The starting design is a nanobody that sits against a largely helical surface of its target, a DUF309 domain-containing protein from the Terrabacteria group.

Target sequence: MNTELPARQPNNRRTDPASAGDEAARRGPLPAKVLEGIRLFNAREFFEQHEALEEAWLAEPGPVRDLYRGILQIGVGFYHLERQNFRGARNLLSYGMDRLEPFEPACRGVDVRGLRAAALRCRTDLERLGRERITEFDRSLIPRVRLDESVQVAPGQGGSQTSAASANPKG

Starting nanobody: EVQLVESGGGLVQTGDSLRLSCAASGSGFDDMASAWFRQAPGKQRELVARVAPDGFIKYADFAKVRFTISRDTAKQTVYLQMSSLRPEDTAVYYCAVVNLRDGYWGQGTQVTVSS

Predicted complex (target, then binder):
Amino acid sequence: MNTELPARQPNNRRTDPASAGDEAARRGPLPAKVLEGIRLFNAREFFEQHEALEEAWLAEPGPVRDLYRGILQIGVGFYHLERQNFRGARNLLSYGMDRLEPFEPACRGVDVRGLRAAALRCRTDLERLGRERITEFDRSLIPRVRLDESVQVAPGQGGSQTSAASANPKG
Amino acid sequence: EVQLVESGGGLVQTGDSLRLSCAASGSGFDDMASAWFRQAPGKQRELVARVAPDGFIKYADFAKVRFTISRDTAKQTVYLQMSSLRPEDTAVYYCAVVNLRDGYWGQGTQVTVSS
């Protein structure tokens, strides 16, 4: 069996450890939209987290966008799990773990290793259960994305538009 | 894979309308969400509007009243109808299509609104 991934990644270099895992890509602030996405992920709002992180991913020209995409994919894996979509859950957890690998152990204050380890435990347990027993999945295994005290927020956090009282784009 | 070409930008006056088009070539368009983003000089790129494959639409607050996103799946084209344009709408407008594995962007089309 050929181990090659499909050639469906025309816009990024997700598997380049030198460009994804060093220098400024690992340091620096998180955009407010990423923090919003993480908050939504941690609230188990997996559809909404995907919208926020997708927006941040599409807006980011640099290699750190794959950090956002990886978190997004893990969250979508759990979105599918909640809808009892076995294949979708398994695939998206796998895609997200692969996308996040270059950012271990941590990137921009995100505990990447912890997230990948938890996603692996979830996928392993999901595979043990199989399609027919997906409703038995222990939802307490679903992780939170952990941020440490070194998290830097981009200048103007929460304020690229007006203050929180008028958070017009609910996205 | 998908390639995107935006068109319809240009120089217009305050109060004018303008319709942007984004033609996609390649396969898979039907299963992807489509979006318009914009970037003004010195600012970060921001969402204007997004339409999901199931038809659900989200607008930025500044766009809710004045802009309409639509999609013609048969032509693999997504549109942004902009009305009541203001100088602050001046930006490069980018089309994007995405699904959970892939994302594609166009090169952008300039919209300039003079007072």
């Amino acid at each position: 069996m050929n181990t090659e991934l499909p050639a469906r990644q025309p816009n990024n270099r997700r598997t380049d450890p030198a460009s994804a895992g060093d220098e400024a890509a690992r340091r620096g602030p998180l955009p407010a939209k990423v923090l919003e996405g993480i908050r939504l992920f941690n609230a188990r709002e997996f559809f909404e987290q995907h919208e926020a992180l997708e927006e941040a991913w599409l807006a980011e020209p640099g290699p750190v966008r794959d950090l956002y995409r990886g978190i997004l994919q893990i969250g979508v894996g759990f979105y599918h799990l909640e809808r009892q979509n076995f294949r979708g859950a398994r695939n998206l957890l796998s895609y997200g773990m692969d996308r996040l690998e270059p950012f271990e152990p941590a990137c921009r204050g995100v505990d990447v290793r912890g997230l990948r380890a938890a996603a692996l435990r979830c996928r392993t347990d999901l595979e043990r259960l199989g399609r027919e027993r997906i409703t038995e999945f222990d939802r307490s295994l679903i992780p939170r994305v952990r941020l440490d005290e070194s998290v830097q927020v981009a200048p103007g956090q929460g304020g690229s538009q007006t203050s929180a009282a008028s958070a017009n784009p609910k996205g | 894979e998908v390639q995107l070409v935006e068109s319809g930008g240009g120089l217009v006056q305050t109060g004018d309308s303008l319709r942007l088009s984004c033609a996609a070539s390649g396969s898979g368009f039907d299963d992807m969400a489509s979006a318009w983003f914009r970037q003004a000089p010195g600012k970060q790129r921001e969402l204007v509007a997004r339409v999901a494959p199931d038809g659900f639409i989200k607008y930025a607050d500044f766009a809710k009243v004045r802009f309409t996103i639509s999609r013609d799946t048969a032509k693999q084209t997504v549109y942004l109808q902009m009305s009541s344009l203001r100088p602050e709408d001046t930006a490069v407008y980018y089309c994007a299509v995405v699904n959970l594995r892939d994302g594609y962007w166009g090169q952008g089309t300039q919209v300039t609104v003079s007072s």

Residues are numbered sequentially along each chain, not by an antibody scheme. The binder's framework residues Phe37, Arg45, Leu47 and Trp105 cover target Glu55, Leu58 and Ala59, while Arg50 and Lys58 of CDR2 form salt bridges with target Glu54 and Glu55. CDR3 reaches past target Trp57 to Arg69, Gln73, Val76, Leu92 and Tyr95, and also engages target Arg8. Every structure and every effect on binding described here comes from computation rather than measurement. Each step modifies the current lead, the best design up to that point.

Editing Arg50 to Ser and Arg101 to Ser is predicted to be harmful. In the starting design, Arg50 pairs with target Glu54, while Arg101 lies against target Tyr95 and hydrogen-bonds through its backbone to target Arg69. Serine is probably too short to replace either side chain, though the variant cannot be placed reliably on the target.

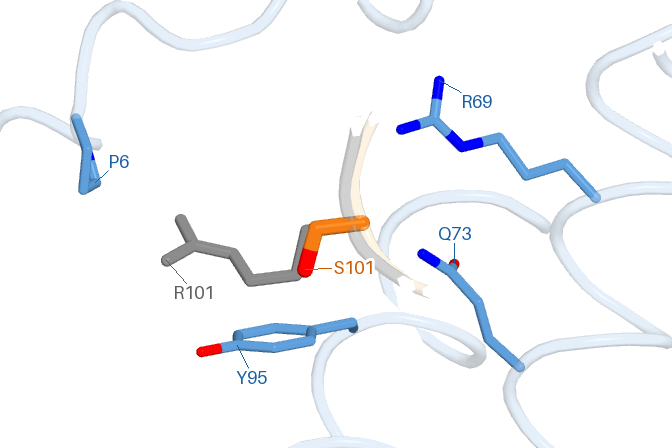
Arg101 to Ser is overlaid on the earlier pose, with the old side chain gray, the new one orange, and target residues including Arg69, Gln73 and Tyr95 blue. Throughout, dashed lines are the polar contacts of just the one model drawn; only those that persist from model to model count as bonds in the text.

With Arg50 to Tyr and Leu100 to Tyr, predicted binding is reduced. The first edit removes the charge facing target Glu54, and the second puts a bulky ring where leucine fits against target Val76 and Leu92. Either could be responsible, and no dependable pose emerges.

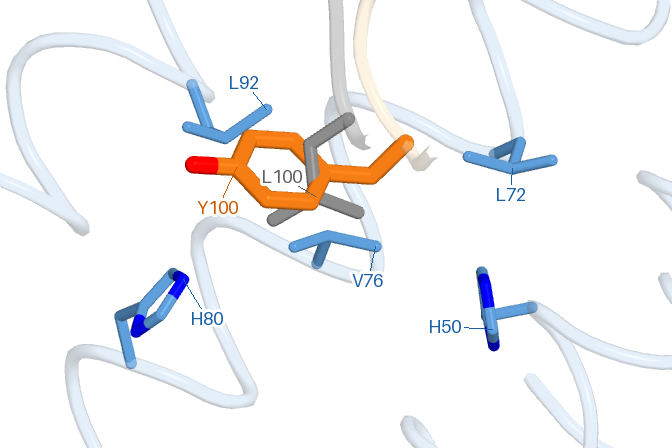
Leu100 to Tyr is shown with target Leu72, Val76 and Leu92.

Ala96 to Tyr, at the base of CDR3, is predicted to be harmful. The alanine only grazes target Leu58. A large ring may not fit there, although the variant's placement is too uncertain to show a clash.

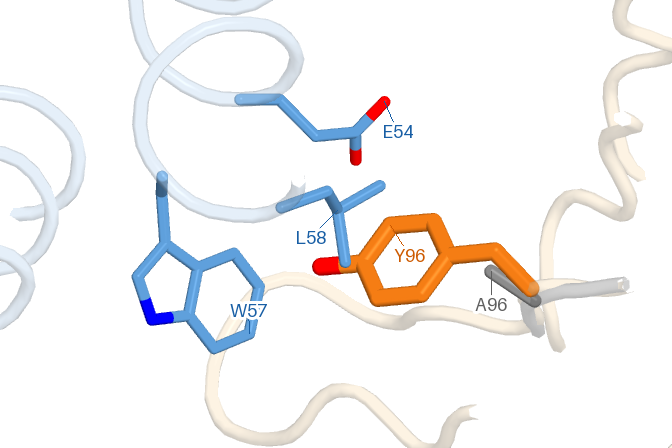
Ala96 to Tyr is overlaid on the earlier pose beside target Glu54, Trp57 and Leu58.

Combining Lys58 to Gly with Tyr104 to Leu reduces predicted binding. Glycine cannot keep the lysine's salt bridge to target Glu55, and leucine lacks the tyrosine's means of hydrogen-bonding to target Arg8. Either loss may matter, but the model settles on no clear arrangement.

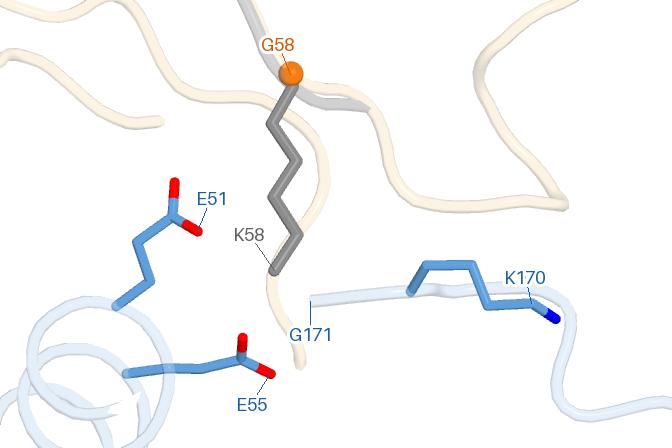
Lys58 to Gly is overlaid on the earlier pose near target Glu51 and Glu55.

The step joining Gly103 to Leu and Tyr104 to Phe is predicted to be harmful. Gly103 makes only marginal contact with target Trp57, and Tyr104 hydrogen-bonds to target Arg8. With no trustworthy pose for the variant, crowding by leucine and loss of the tyrosine hydroxyl both remain possible causes.

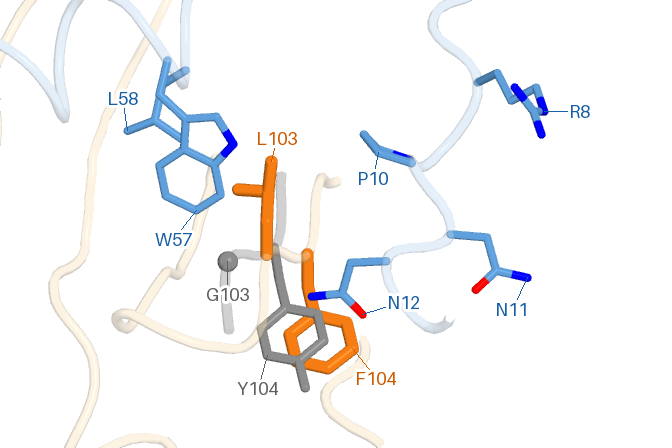
Gly103 to Leu and Tyr104 to Phe appear with target Arg8, Trp57 and Leu58.

After the CDR1 edit Ser27 to Phe, predicted binding is reduced. The serine has no persistent contact with the target and the variant's position is unresolved, so the contacts do not explain this result.

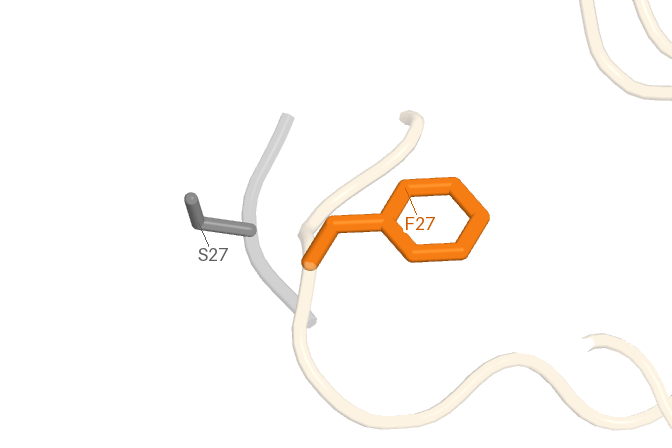
Ser27 to Phe is overlaid on the earlier pose, with no target residue near enough to draw.

Gly103 to Ala greatly improves predicted binding. Where glycine merely brushes target Trp57, alanine packs against it, and the pose shifts. A methyl group plausibly fills a small gap beside the indole ring while restraining a flexible backbone. The earlier leucine may have been too large for that gap, although it came with another edit. The Ala103 variant becomes the current lead.

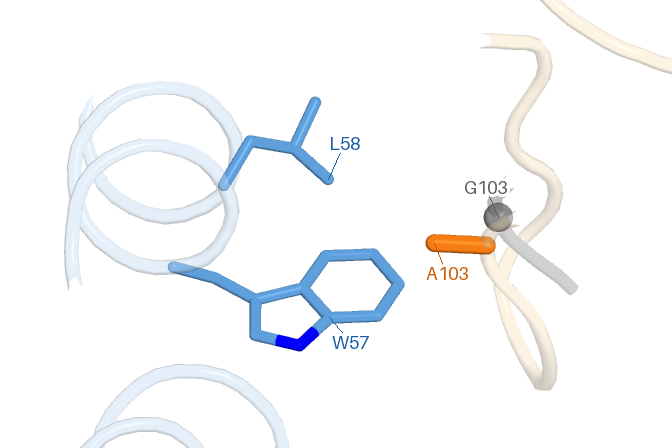
Gly103 to Ala is shown beside target Trp57 and Leu58.

Together, Asp30 to Ser and Leu100 to Pro are predicted to be helpful. Position 30 has no lasting target contact before or after. As the pose shifts, Pro100 keeps the backbone hydrogen bond to target Gln73 and the contact with target Val76, but trades target Leu92 for Leu72. Proline may stiffen CDR3 while still suiting this nonpolar patch, though neither edit is tested alone. Both are carried forward.

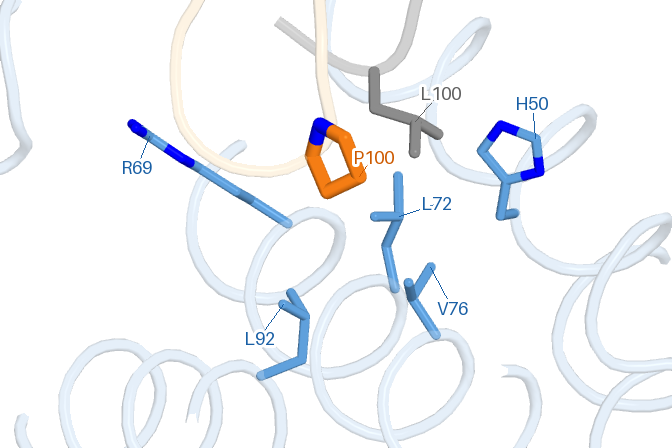
Leu100 to Pro is shown among target Leu72, Val76 and Leu92.

In CDR2, Pro53 to Ile and Phe56 to Gly improve predicted binding. Neither residue at position 53 steadily touches the target, and glycine gives up the phenylalanine's faint contact with target Glu51. The pose shifts, however, and binder Arg45 gains packing against target Pro6 and a hydrogen bond to the backbone of target Leu58. The benefit may therefore be indirect, arising from how the framework settles. Both edits join the current lead.

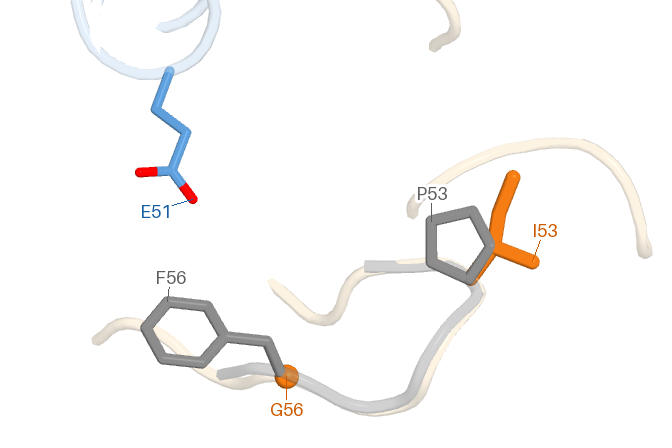
Pro53 to Ile and Phe56 to Gly appear with target Glu51.

Pro100 to Thr with Asp102 to Ile is predicted to be harmful. In a shifted pose, threonine retains the backbone bond to target Gln73 and rests against target Leu72 and Val76. Asp102, which in the current lead lies against target Asn12, gives way to an isoleucine that only skims target Trp57 and Arg69. Losing the Asn12 contact or proline's rigidity could account for the decline.

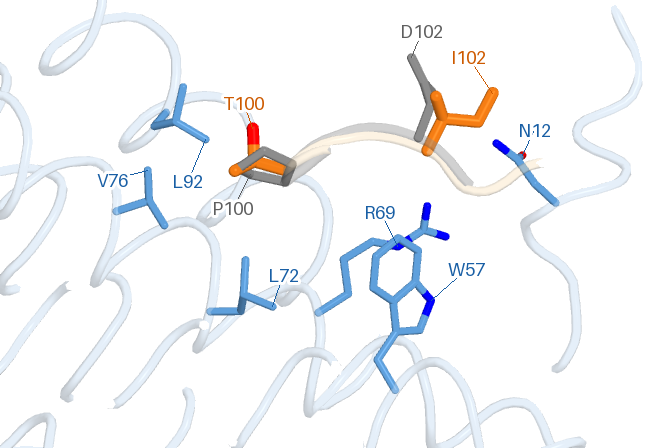
Pro100 to Thr and Asp102 to Ile are shown with target Asn12, Trp57, Arg69, Leu72 and Val76.

With Arg50 to Glu, predicted binding is greatly reduced. The salt bridge to target Glu54 can no longer form, and no reliable pose is found. A carboxylate here would face an acidic stretch of helix, making repulsion likely. This single edit gives the most direct evidence that the charge at position 50 matters.

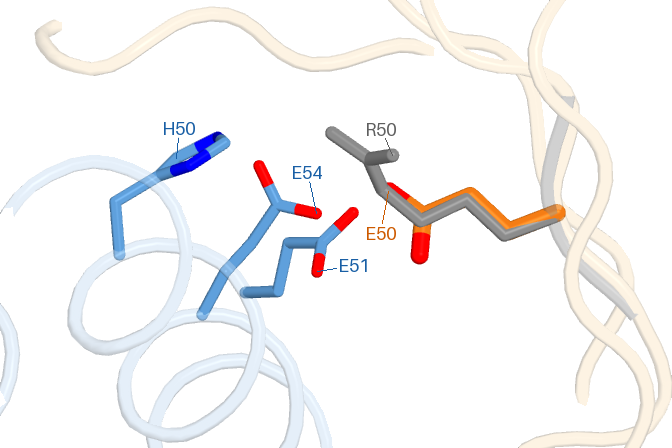
Arg50 to Glu is overlaid on the earlier pose near target His50, Glu51 and Glu54.

Arg50 to Gln and Arg101 to Asn are jointly predicted to be very harmful. In the current lead, Arg50 pairs with target Glu54, and Arg101 both packs against and hydrogen-bonds to target Tyr95. The variant cannot be positioned with confidence, but the shorter, neutral amides presumably lack the reach or charge needed at one or both sites.

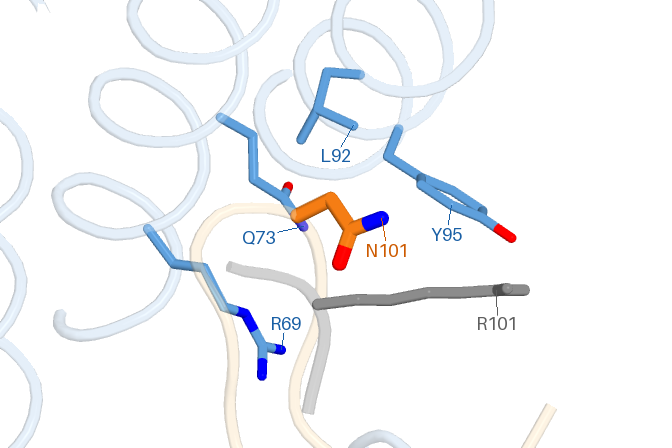
Arg101 to Asn is shown with target Arg69, Gln73, Leu92 and Tyr95.

Met32 to Arg leaves predicted binding essentially unchanged. Neither side chain makes a stable contact with the target, and binder Arg45 loses its packing against target Pro6 at no evident net cost. The current lead keeps its methionine.

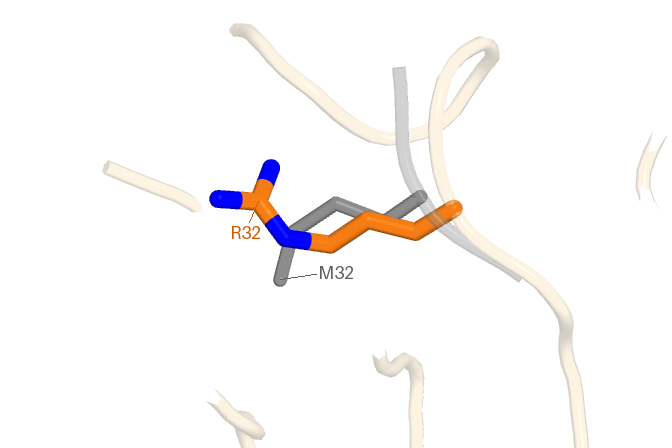
Met32 to Arg is shown with no target residue close enough to draw.

The pairing of Pro100 to Lys and Arg101 to Lys sharply reduces predicted binding. The first edit would bring a flexible, charged chain to nonpolar target Val76, while the second keeps the charge near target Tyr95 but loses the flat guanidinium group. Either might disrupt the fit, and the variant has no well-defined pose.

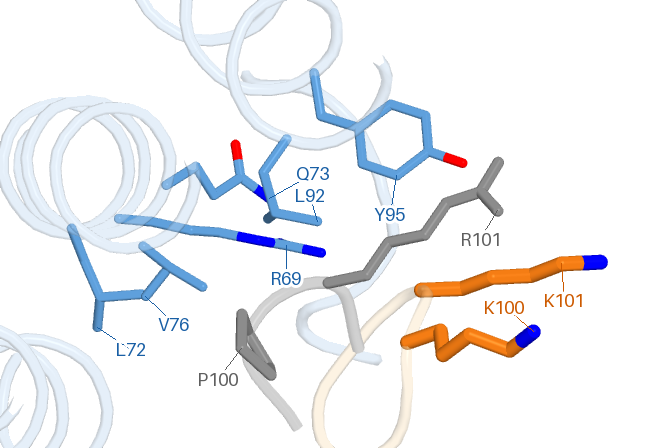
Pro100 to Lys and Arg101 to Lys are overlaid on the earlier pose near target Arg69, Gln73, Val76 and Tyr95.

Val98 to Thr with Asp102 to Glu is predicted to be harmful. Valine packs against target Glu54, Trp57 and Leu58, whereas threonine hydrogen-bonds to Glu54 and keeps Leu58 but loses Trp57. Glu102 only brushes target Asn12, Trp57 and Arg69 in place of the aspartate's firmer Asn12 contact, and binder Arg45 comes away from target Pro6. The new hydrogen bond apparently does not repay the lost packing.

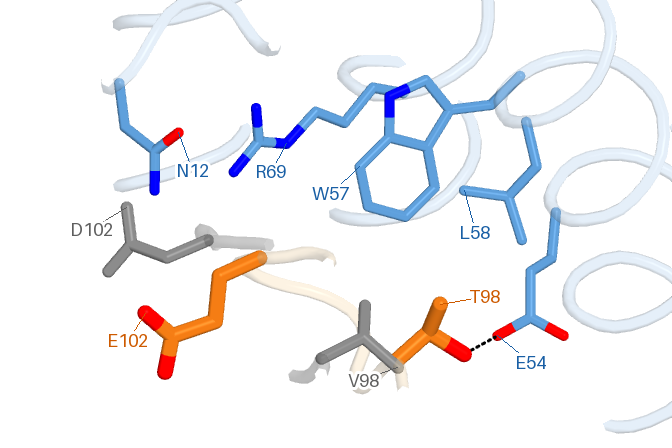
Val98 to Thr and Asp102 to Glu appear with target Asn12, Glu54, Trp57 and Leu58.

The best design overall carries Asp30 to Ser, Pro53 to Ile, Phe56 to Gly, Leu100 to Pro and Gly103 to Ala. Its predicted binding is greatly improved over the start, and its interface is modelled with confidence.

Final nanobody: EVQLVESGGGLVQTGDSLRLSCAASGSGFSDMASAWFRQAPGKQRELVARVAIDGGIKYADFAKVRFTISRDTAKQTVYLQMSSLRPEDTAVYYCAVVNPRDAYWGQGTQVTVSS

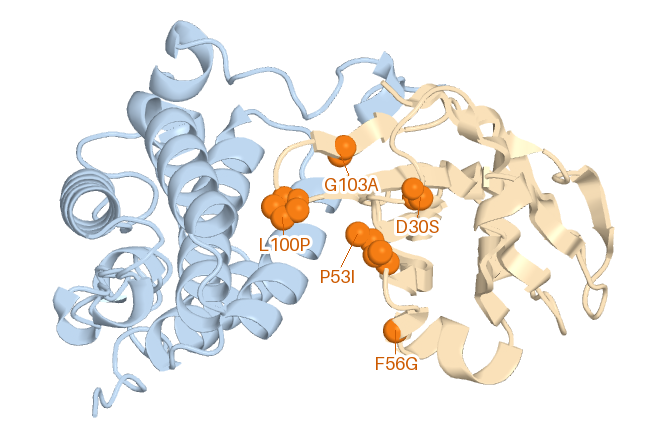
The whole final complex is shown with the target pale blue, the binder pale orange, and side chains that differ from the start as orange spheres.

Against this target, the predictions favor close nonpolar packing around target Trp57 and Leu58, supplied by binder Phe37, Val98, Trp105 and a small side chain at 103, where alanine is the only gain traced to a single edit. They also favor positive charge opposite target Glu54 and Glu55, most clearly binder Arg50 and less certainly Lys58, which also lies near the like charge of target Lys33. In CDR3, the preferred combination has a compact Pro100 against target Val76, Arg101 against target Tyr95 and Asp102 against target Asn12, with backbone hydrogen bonds to target Gln73 and Arg69. Binder Arg45 and Tyr94 extend the interface to target Pro6 and Leu5, and the pair Ile53 and Gly56 seems to help indirectly.

The predictions argue against an acidic residue at binder position 50, tyrosine at 96 and phenylalanine at 27. More tentatively, because the evidence comes from paired edits, they disfavor neutral residues at 50 or 58, a polar residue at 98, bulky or charged residues at 100, a large side chain at 103, and replacement of Arg101, Asp102 or Tyr104.